# Mutating a nanobody against a Rhodobacterales monooxygenase

The target is an antibiotic biosynthesis monooxygenase from Rhodobacterales, possibly a single domain of the protein.

Target sequence: MIYLVAMHRAHPGCEGVLKQSLVALIAPTRAEAGCIRYELHEARGHPGRFLFYEVWETQAHLDAHAASAHLAAYNETSRDWIAATELLPLDFVA

Starting nanobody (VHH) sequence: QVQLVETGGGLVQPGGSLRLSCTASGFTVRDNYMTWYRQAPGKQRELVAVIYAGSDRTNYTDSVRGRFTISRDNTKNMVYLQMNSLKPEDTAVYYCNVVGGESWGQGTQVTVSS

Co-folded model of the target and the binder:
Amino acid sequence: MIYLVAMHRAHPGCEGVLKQSLVALIAPTRAEAGCIRYELHEARGHPGRFLFYEVWETQAHLDAHAASAHLAAYNETSRDWIAATELLPLDFVA
Amino acid sequence: QVQLVETGGGLVQPGGSLRLSCTASGFTVRDNYMTWYRQAPGKQRELVAVIYAGSDRTNYTDSVRGRFTISRDNTKNMVYLQMNSLKPEDTAVYYCNVVGGESWGQGTQVTVSS
Repeated sequence: MIYLVAMHRAHPGCEGVLKQSLVALIAPTRAEAGCIRYELHEARGHPGRFLFYEVWETQAHLDAHAASAHLAAYNETSRDWIAATELLPLDFVA
Repeated sequence: QVQLVETGGGLVQPGGSLRLSCTASGFTVRDNYMTWYRQAPGKQRELVAVIYAGSDRTNYTDSVRGRFTISRDNTKNMVYLQMNSLKPEDTAVYYCNVVGGESWGQGTQVTVSS
């Protein structure tokens, strides 16, 4: 089991457009082999601050996701909307 | 299935005008953020304009602001780019897309030369 958080912050004025681009990743990502959980949240009171919580069966599945066509398409244009991204790998505690 | 078909490109002189059209199918342009991008030879595709979901609010890259206008016709499910005061640096293939779309149409060529 691979656990991680991906956090994205939109440029000012890009909060809605970034939200639409991130939502478009949900269905194709959840259809990938080894995708256990793929959930998008927006920070309450902080429009444009988004968090994916992700659980993948294996590192190989996460690597295949990183190479997927839908993520490649997203990455081509995401810089137009995103001011910052942070990935935080997690260890399960409880 | 999502499809985007761009038309209206052509050869124009500097200072000329063109209107590009984008016919969308498989989704509604009203409910989505819609964009125009352009790609010059040997360069990455770059954002030109965006029109906001559910409104007429727009934004533009600095190099086209005041010269280009993005608009849509929700009844025809179409998006437009009115390009005025065209410059040689506007020469590119122009693409429309829905934000989050995985694929691009073939685009329409705009060539600005004297």

The site is mostly helical, with target Val17 and Gln20 in one stretch and Glu76 to Trp81 in another. The nanobody meets it with its three CDR loops and part of its framework. Residues are numbered sequentially along each chain, not by an antibody scheme.

All structures and binding effects here are computed, not measured, so read them as predictions. Each variant is made from the best design so far and compared with it, and every mutation is in the nanobody.

## Asn32His

What happens when histidine replaces Asn32 in CDR1?

Result: Computed binding goes down sharply. Asn32 hydrogen-bonds to target Gln20 and rests against it, whereas the histidine variant cannot be placed reliably on the target. A bulkier ring may be unable to reproduce the pairing of two amides.

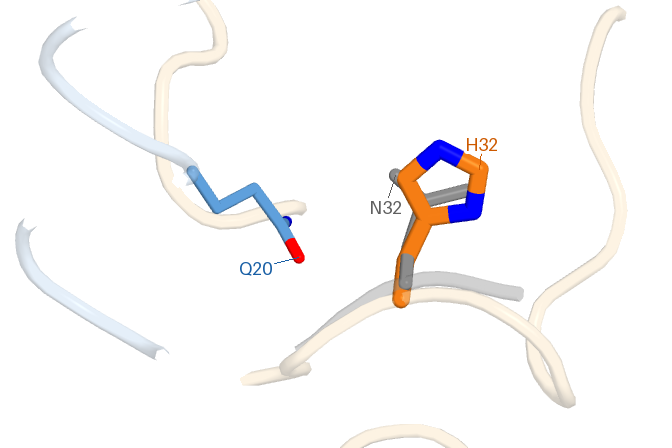
Asn32His beside target Gln20, with the old side chain in gray, the new one in orange and target residues in blue. Here and below, any dashes link polar atoms that lie close in one sampled model; the text follows the consensus of the predictions, so the two can differ.

## Thr35Tyr

How does tyrosine fare at CDR1 position 35?

Result: Predicted binding is greatly reduced. Thr35 sits against target Trp81, and with tyrosine no dependable complex emerges. The space beside the target's indole ring is probably too tight for so large a residue.

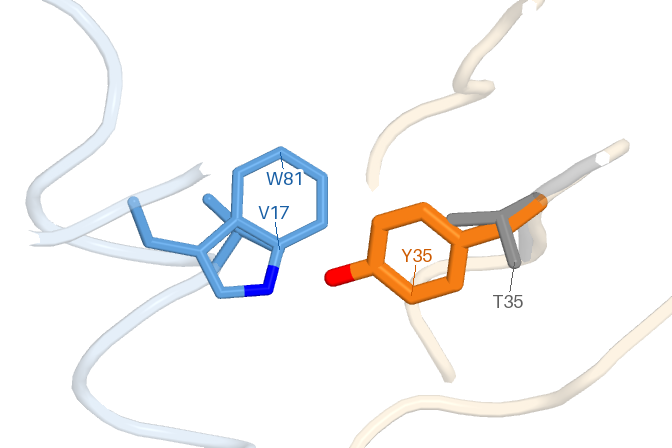
Thr35Tyr with target Val17 and Trp81.

## Tyr33Phe, Tyr52Leu and Glu102Leu

What follows from making one residue in each CDR less polar?

Result: The variant ranks far lower, and its placement is uncertain. In the starting design, Tyr33 covers target Gly16, Val17 and Gln20, Tyr52 hydrogen-bonds to the backbone of target Gly13, and Glu102 touches target His70. Leucine cannot make Tyr52's side-chain hydrogen bond, but the loss cannot be assigned to any one mutation.

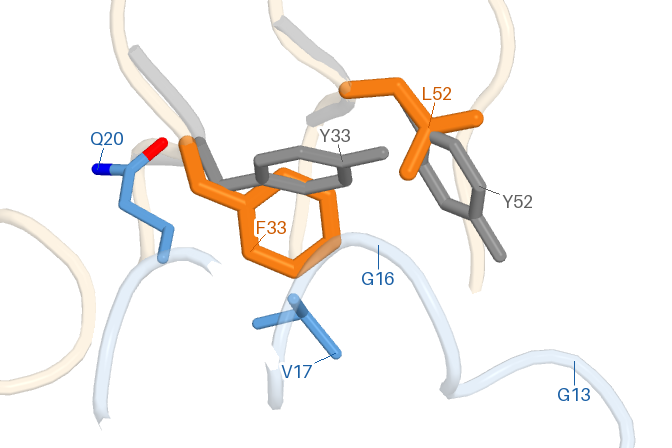
Tyr33Phe and Tyr52Leu with target Gly13, Gly16, Val17 and Gln20.

## Val50Trp

What does tryptophan do in place of Val50 in CDR2?

Result: Computed binding goes up, and the mutation is carried forward. Valine has no lasting contact with the target, while tryptophan reaches target Cys14, Val17 and Trp81. Its broad ring seems to fill a hydrophobic gap.

Other nanobody residues adjust. Tyr37 gives up target Asp80 and hydrogen-bonds to the backbone of target Thr77, Arg45 gains a backbone hydrogen bond with target Arg79, and Val99 meets target Trp81. Asn32 stops packing against target Gln20 but keeps its hydrogen bond.

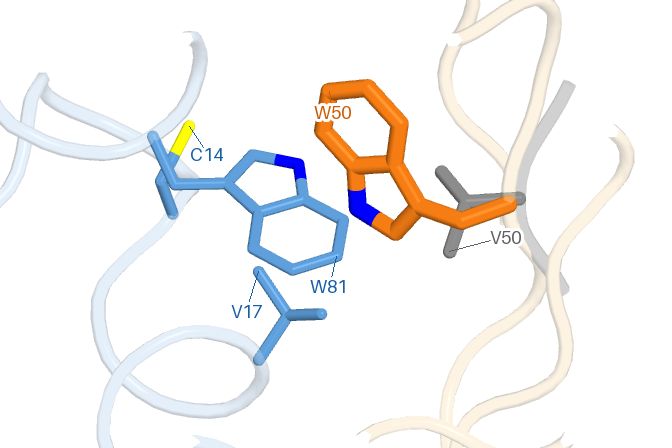
Val50Trp with target Cys14, Val17 and Trp81.

## Tyr33Phe, Tyr52Asp and Glu102His

With Trp50 in place, how do these mutations across the three CDRs fare?

Result: Predicted binding is improved, and all three are kept. Phe33 preserves tyrosine's contacts with target Gly16, Val17 and Gln20, so the hydroxyl looks dispensable. His102 touches target His70, as glutamate does. Asp52 loses the hydrogen bond to target Gly13, whose backbone now pairs with nanobody Arg57.

No single mutation can take the credit. Tyr33Phe also appears in the earlier, lower-ranked triple, a reminder that a group's outcome says little about each member.

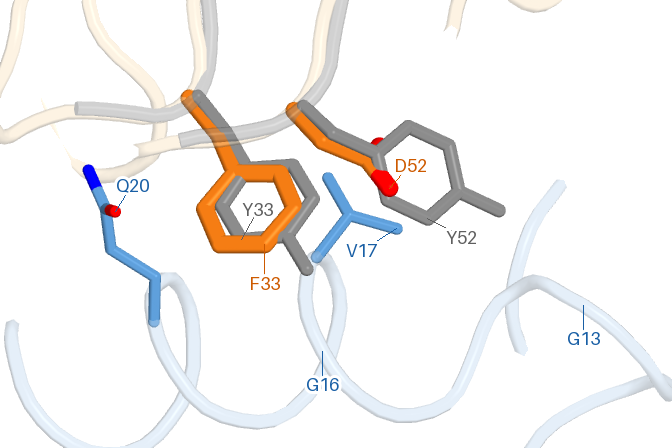
Tyr33Phe and Tyr52Asp with target Gly13, Gly16, Val17 and Gln20.

## Gly100Asn

What is the effect of asparagine at CDR3 position 100?

Result: The mutation is predicted to be strongly deleterious. Gly100 only grazes target Ser21 and Ala24, yet replacing it leaves the binding arrangement in doubt. There may be no room for a side chain, or the loop may need a backbone shape that glycine adopts most easily.

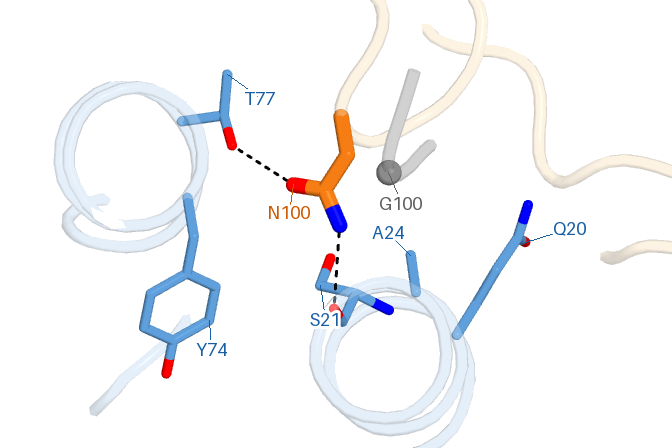
Gly100Asn with target Gln20, Ser21, Ala24, Tyr74 and Thr77.

## Gly100Asp

How does aspartate fare at the same position?

Result: This variant also ranks far lower. Glycine's light touch on target Ser21 and Ala24 again gives way to an unreliable complex. Since the neutral amide fares poorly too, size or backbone geometry is a likelier cause than charge.

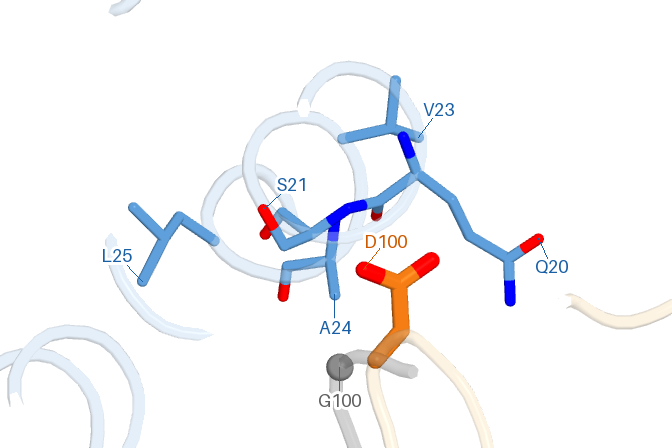
Gly100Asp with target Gln20, Ser21, Val23, Ala24 and Leu25.

## Trp50Tyr

What happens when one aromatic residue replaces another at position 50?

Result: Computed binding goes down steeply. Tyrosine still meets target Val17 and Trp81 but no longer reaches Cys14. New packing of nanobody Asn32 against target Gln20, and of nanobody Leu47 against target Asp80, does not compensate. The patch appears to need the wider surface of tryptophan.

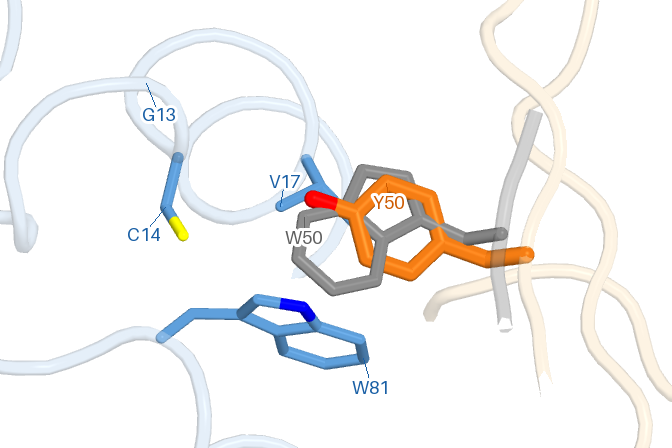
Trp50Tyr with target Gly13, Cys14, Val17 and Trp81.

## Ala53Pro

What does proline do at CDR2 position 53?

Result: The variant ranks higher and becomes the best design so far. Alanine just brushes target Gln20, and proline has no persistent target contact, so contacts do not explain the gain. Proline restricts the backbone and might hold CDR2 in a suitable shape.

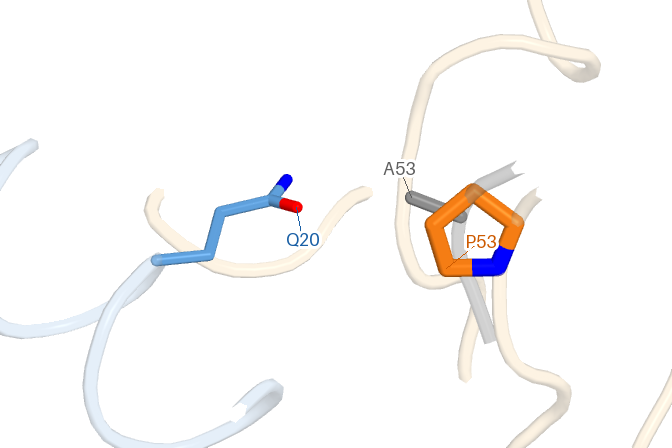
Ala53Pro with target Gln20.

## Thr35Ser, Arg57His and Val99Leu

How does the design respond to these substitutions in CDR1, CDR2 and CDR3?

Result: Predicted binding is much reduced, with no trustworthy model of the complex. Beforehand, Thr35 touches target Trp81 and Arg57 hydrogen-bonds to target Gly13. Val99 nestles among target Val17, Gln20, Ser21 and Trp81, with a backbone hydrogen bond to Gln20. Serine removes a methyl group, histidine shortens the reach and leucine adds bulk, but their effects cannot be separated here.

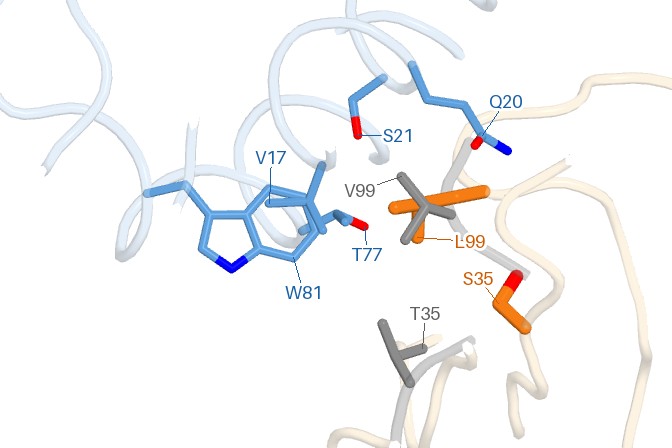
Val99Leu and Thr35Ser with target Val17, Gln20, Ser21, Thr77 and Trp81.

## Phe33Leu

What happens with leucine at CDR1 position 33?

Result: Computed binding goes down by a wide margin. Phe33 lies across target Gly16, Val17 and Gln20, while the leucine variant has no well-defined position. Hydrophobicity alone seems insufficient. Glycine leaves a shallow spot on the target helix, which a flat ring may cover better than a branched chain.

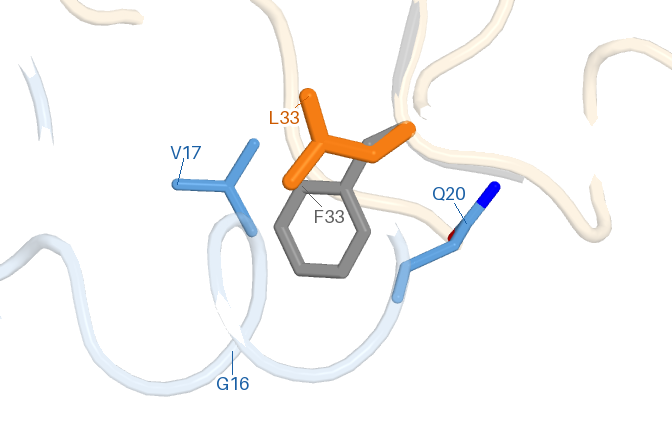
Phe33Leu with target Gly16, Val17 and Gln20.

## Phe33Gly

What if position 33 has no side chain?

Result: This too is predicted to be highly deleterious, and the modeled complex is unreliable. Glycine could in principle keep the backbone hydrogen bond to target Gln20, but it has nothing to lay over target Gly16 and Val17. As with leucine, the missing ring is a plausible cause.

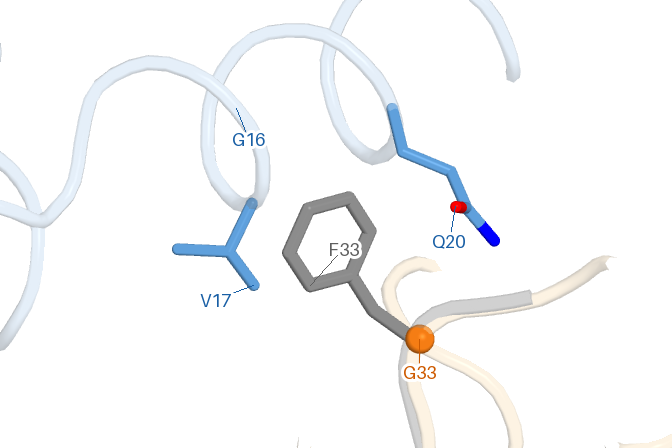
Phe33Gly with target Gly16, Val17 and Gln20.

## Phe33Tyr, Trp50Val and Asp52Gln

What comes of restoring the starting residues at 33 and 50 while putting glutamine at 52?

Result: The variant ranks much lower and finds no convincing fit. Tyrosine retains a ring at 33, and Asp52 has no stable target contact to lose. Removing Trp50 from target Cys14, Val17 and Trp81 is therefore the leading suspect, although this variant does not isolate it.

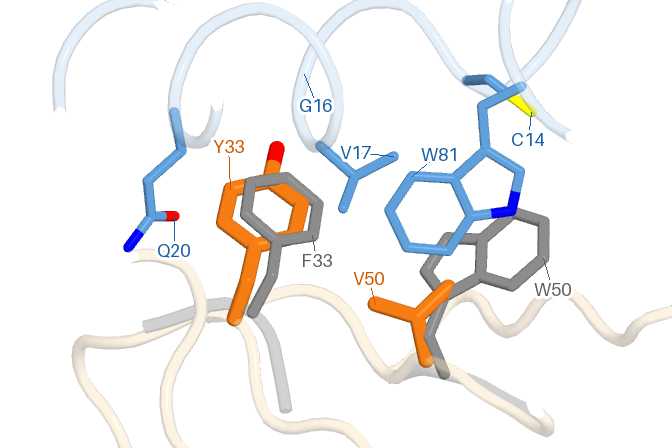
Phe33Tyr and Trp50Val with target Cys14, Gly16, Val17, Gln20 and Trp81.

## Asn32Thr, Phe33Gln and Thr35Tyr

How do three mutations within CDR1 fare together?

Result: Predicted binding is severely reduced, and the nanobody's location is unclear. The mutations remove the amide that bonds to target Gln20, take the ring off target Gly16 and Val17, and add bulk beside target Trp81. Thr35Tyr alone ranks far lower in the starting design, but any of the three could contribute here.

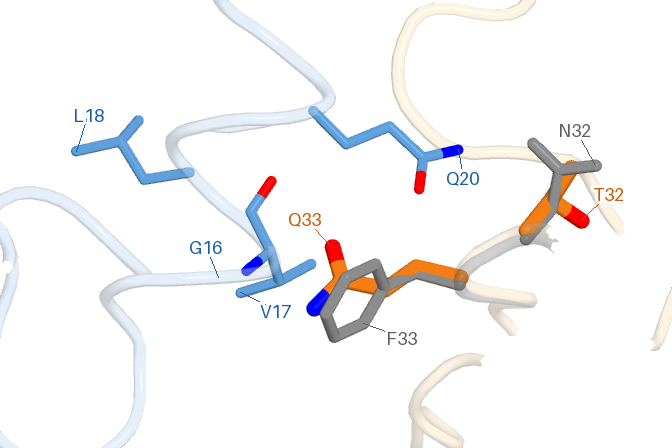
Phe33Gln and Asn32Thr with target Gly16, Val17, Leu18 and Gln20.

## Phe33Tyr, Trp50Val and Asp52Tyr

What happens when positions 33, 50 and 52 all return to their starting residues?

Result: Computed binding goes down markedly, and no credible arrangement is found. Tyr52 could in principle regain its bond to target Gly13, but valine again replaces the ring that spans target Cys14, Val17 and Trp81. The similar outcomes with glutamine and tyrosine at 52 suggest that the cause lies in the shared mutations, most plausibly Trp50Val.

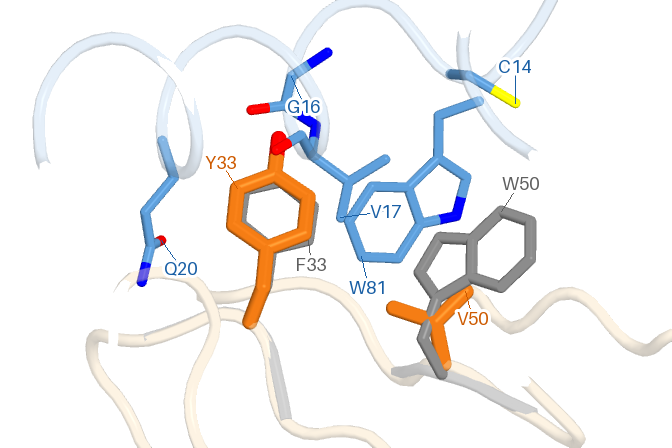
Phe33Tyr and Trp50Val with target Cys14, Gly16, Val17, Gln20 and Trp81.

## Arg57Thr

What is the effect of threonine at CDR2 position 57?

Result: Predicted binding is essentially unchanged, and the best design so far keeps arginine. Arg57 leans on target Gly13 and hydrogen-bonds to its backbone, while the shorter threonine makes no consistent target contact. This interaction seems to add little, perhaps because water can satisfy an exposed backbone just as well.

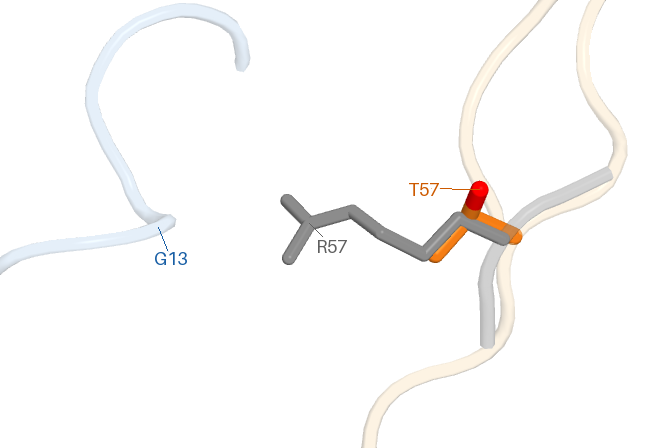
Arg57Thr with target Gly13.

## Gly100Pro

How does proline fare at CDR3 position 100?

Result: The variant ranks far lower. Where glycine skims target Ser21 and Ala24, proline presses on Ala24. Nanobody Leu47 gains contact with target Asp80, and nanobody Trp104 packs against and hydrogen-bonds to target Glu76. However, nanobody Asn32 and the Phe33 backbone both lose their hydrogen bonds to target Gln20. As with asparagine and aspartate, added bulk or an altered loop shape may disturb the fit.

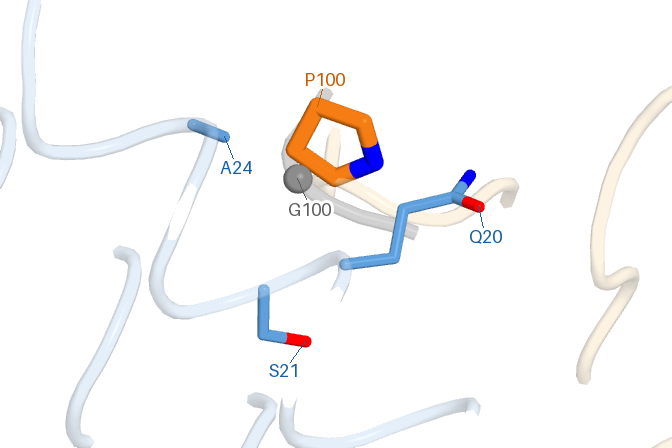
Gly100Pro with target Gln20, Ser21 and Ala24.

## The best design overall

The best design carries Tyr33Phe, Val50Trp, Tyr52Asp, Ala53Pro and Glu102His. It ranks far higher than the starting nanobody, and its interface is predicted with confidence.

Final sequence: QVQLVETGGGLVQPGGSLRLSCTASGFTVRDNFMTWYRQAPGKQRELVAWIDPGSDRTNYTDSVRGRFTISRDNTKNMVYLQMNSLKPEDTAVYYCNVVGGHSWGQGTQVTVSS

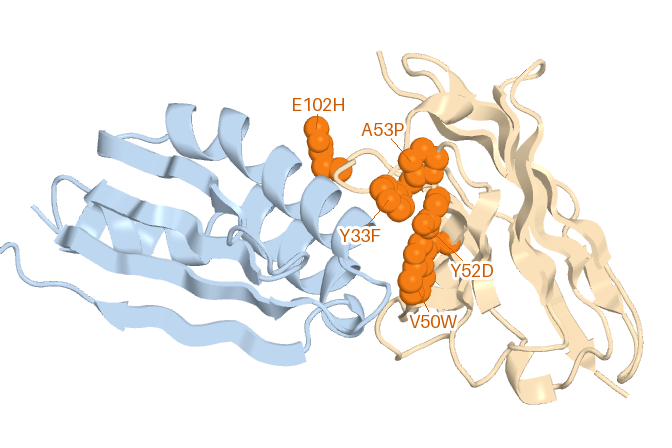
The whole final complex, with the target in pale blue, the nanobody in pale orange and the side chains that differ from the start as orange spheres.

## What this target wants from a binder

The predictions favor close hydrophobic coverage of target Val17 and Trp81. On the nanobody, that means tryptophan at 50, which also reaches target Cys14, and an aromatic ring at 33. Thr35, Leu47 and Val99 complete the packing around target Trp81.

They also favor keeping target Gln20 hydrogen-bonded to the nanobody's Asn32 side chain and its backbone at 33 and 99. In the framework, Tyr37 and Trp104 meet target Thr77, and Arg45 forms a salt bridge with target Glu76, though no variant tests these residues.

Away from the main contacts, the models prefer glycine at nanobody position 100 and proline at 53, while 57 accepts arginine or threonine. Asp52 and His102 are supported only as part of a group.

The predictions argue against a smaller residue at 50, a nonaromatic one at 33, histidine at 32, tyrosine at 35 and any of the tested replacements for Gly100.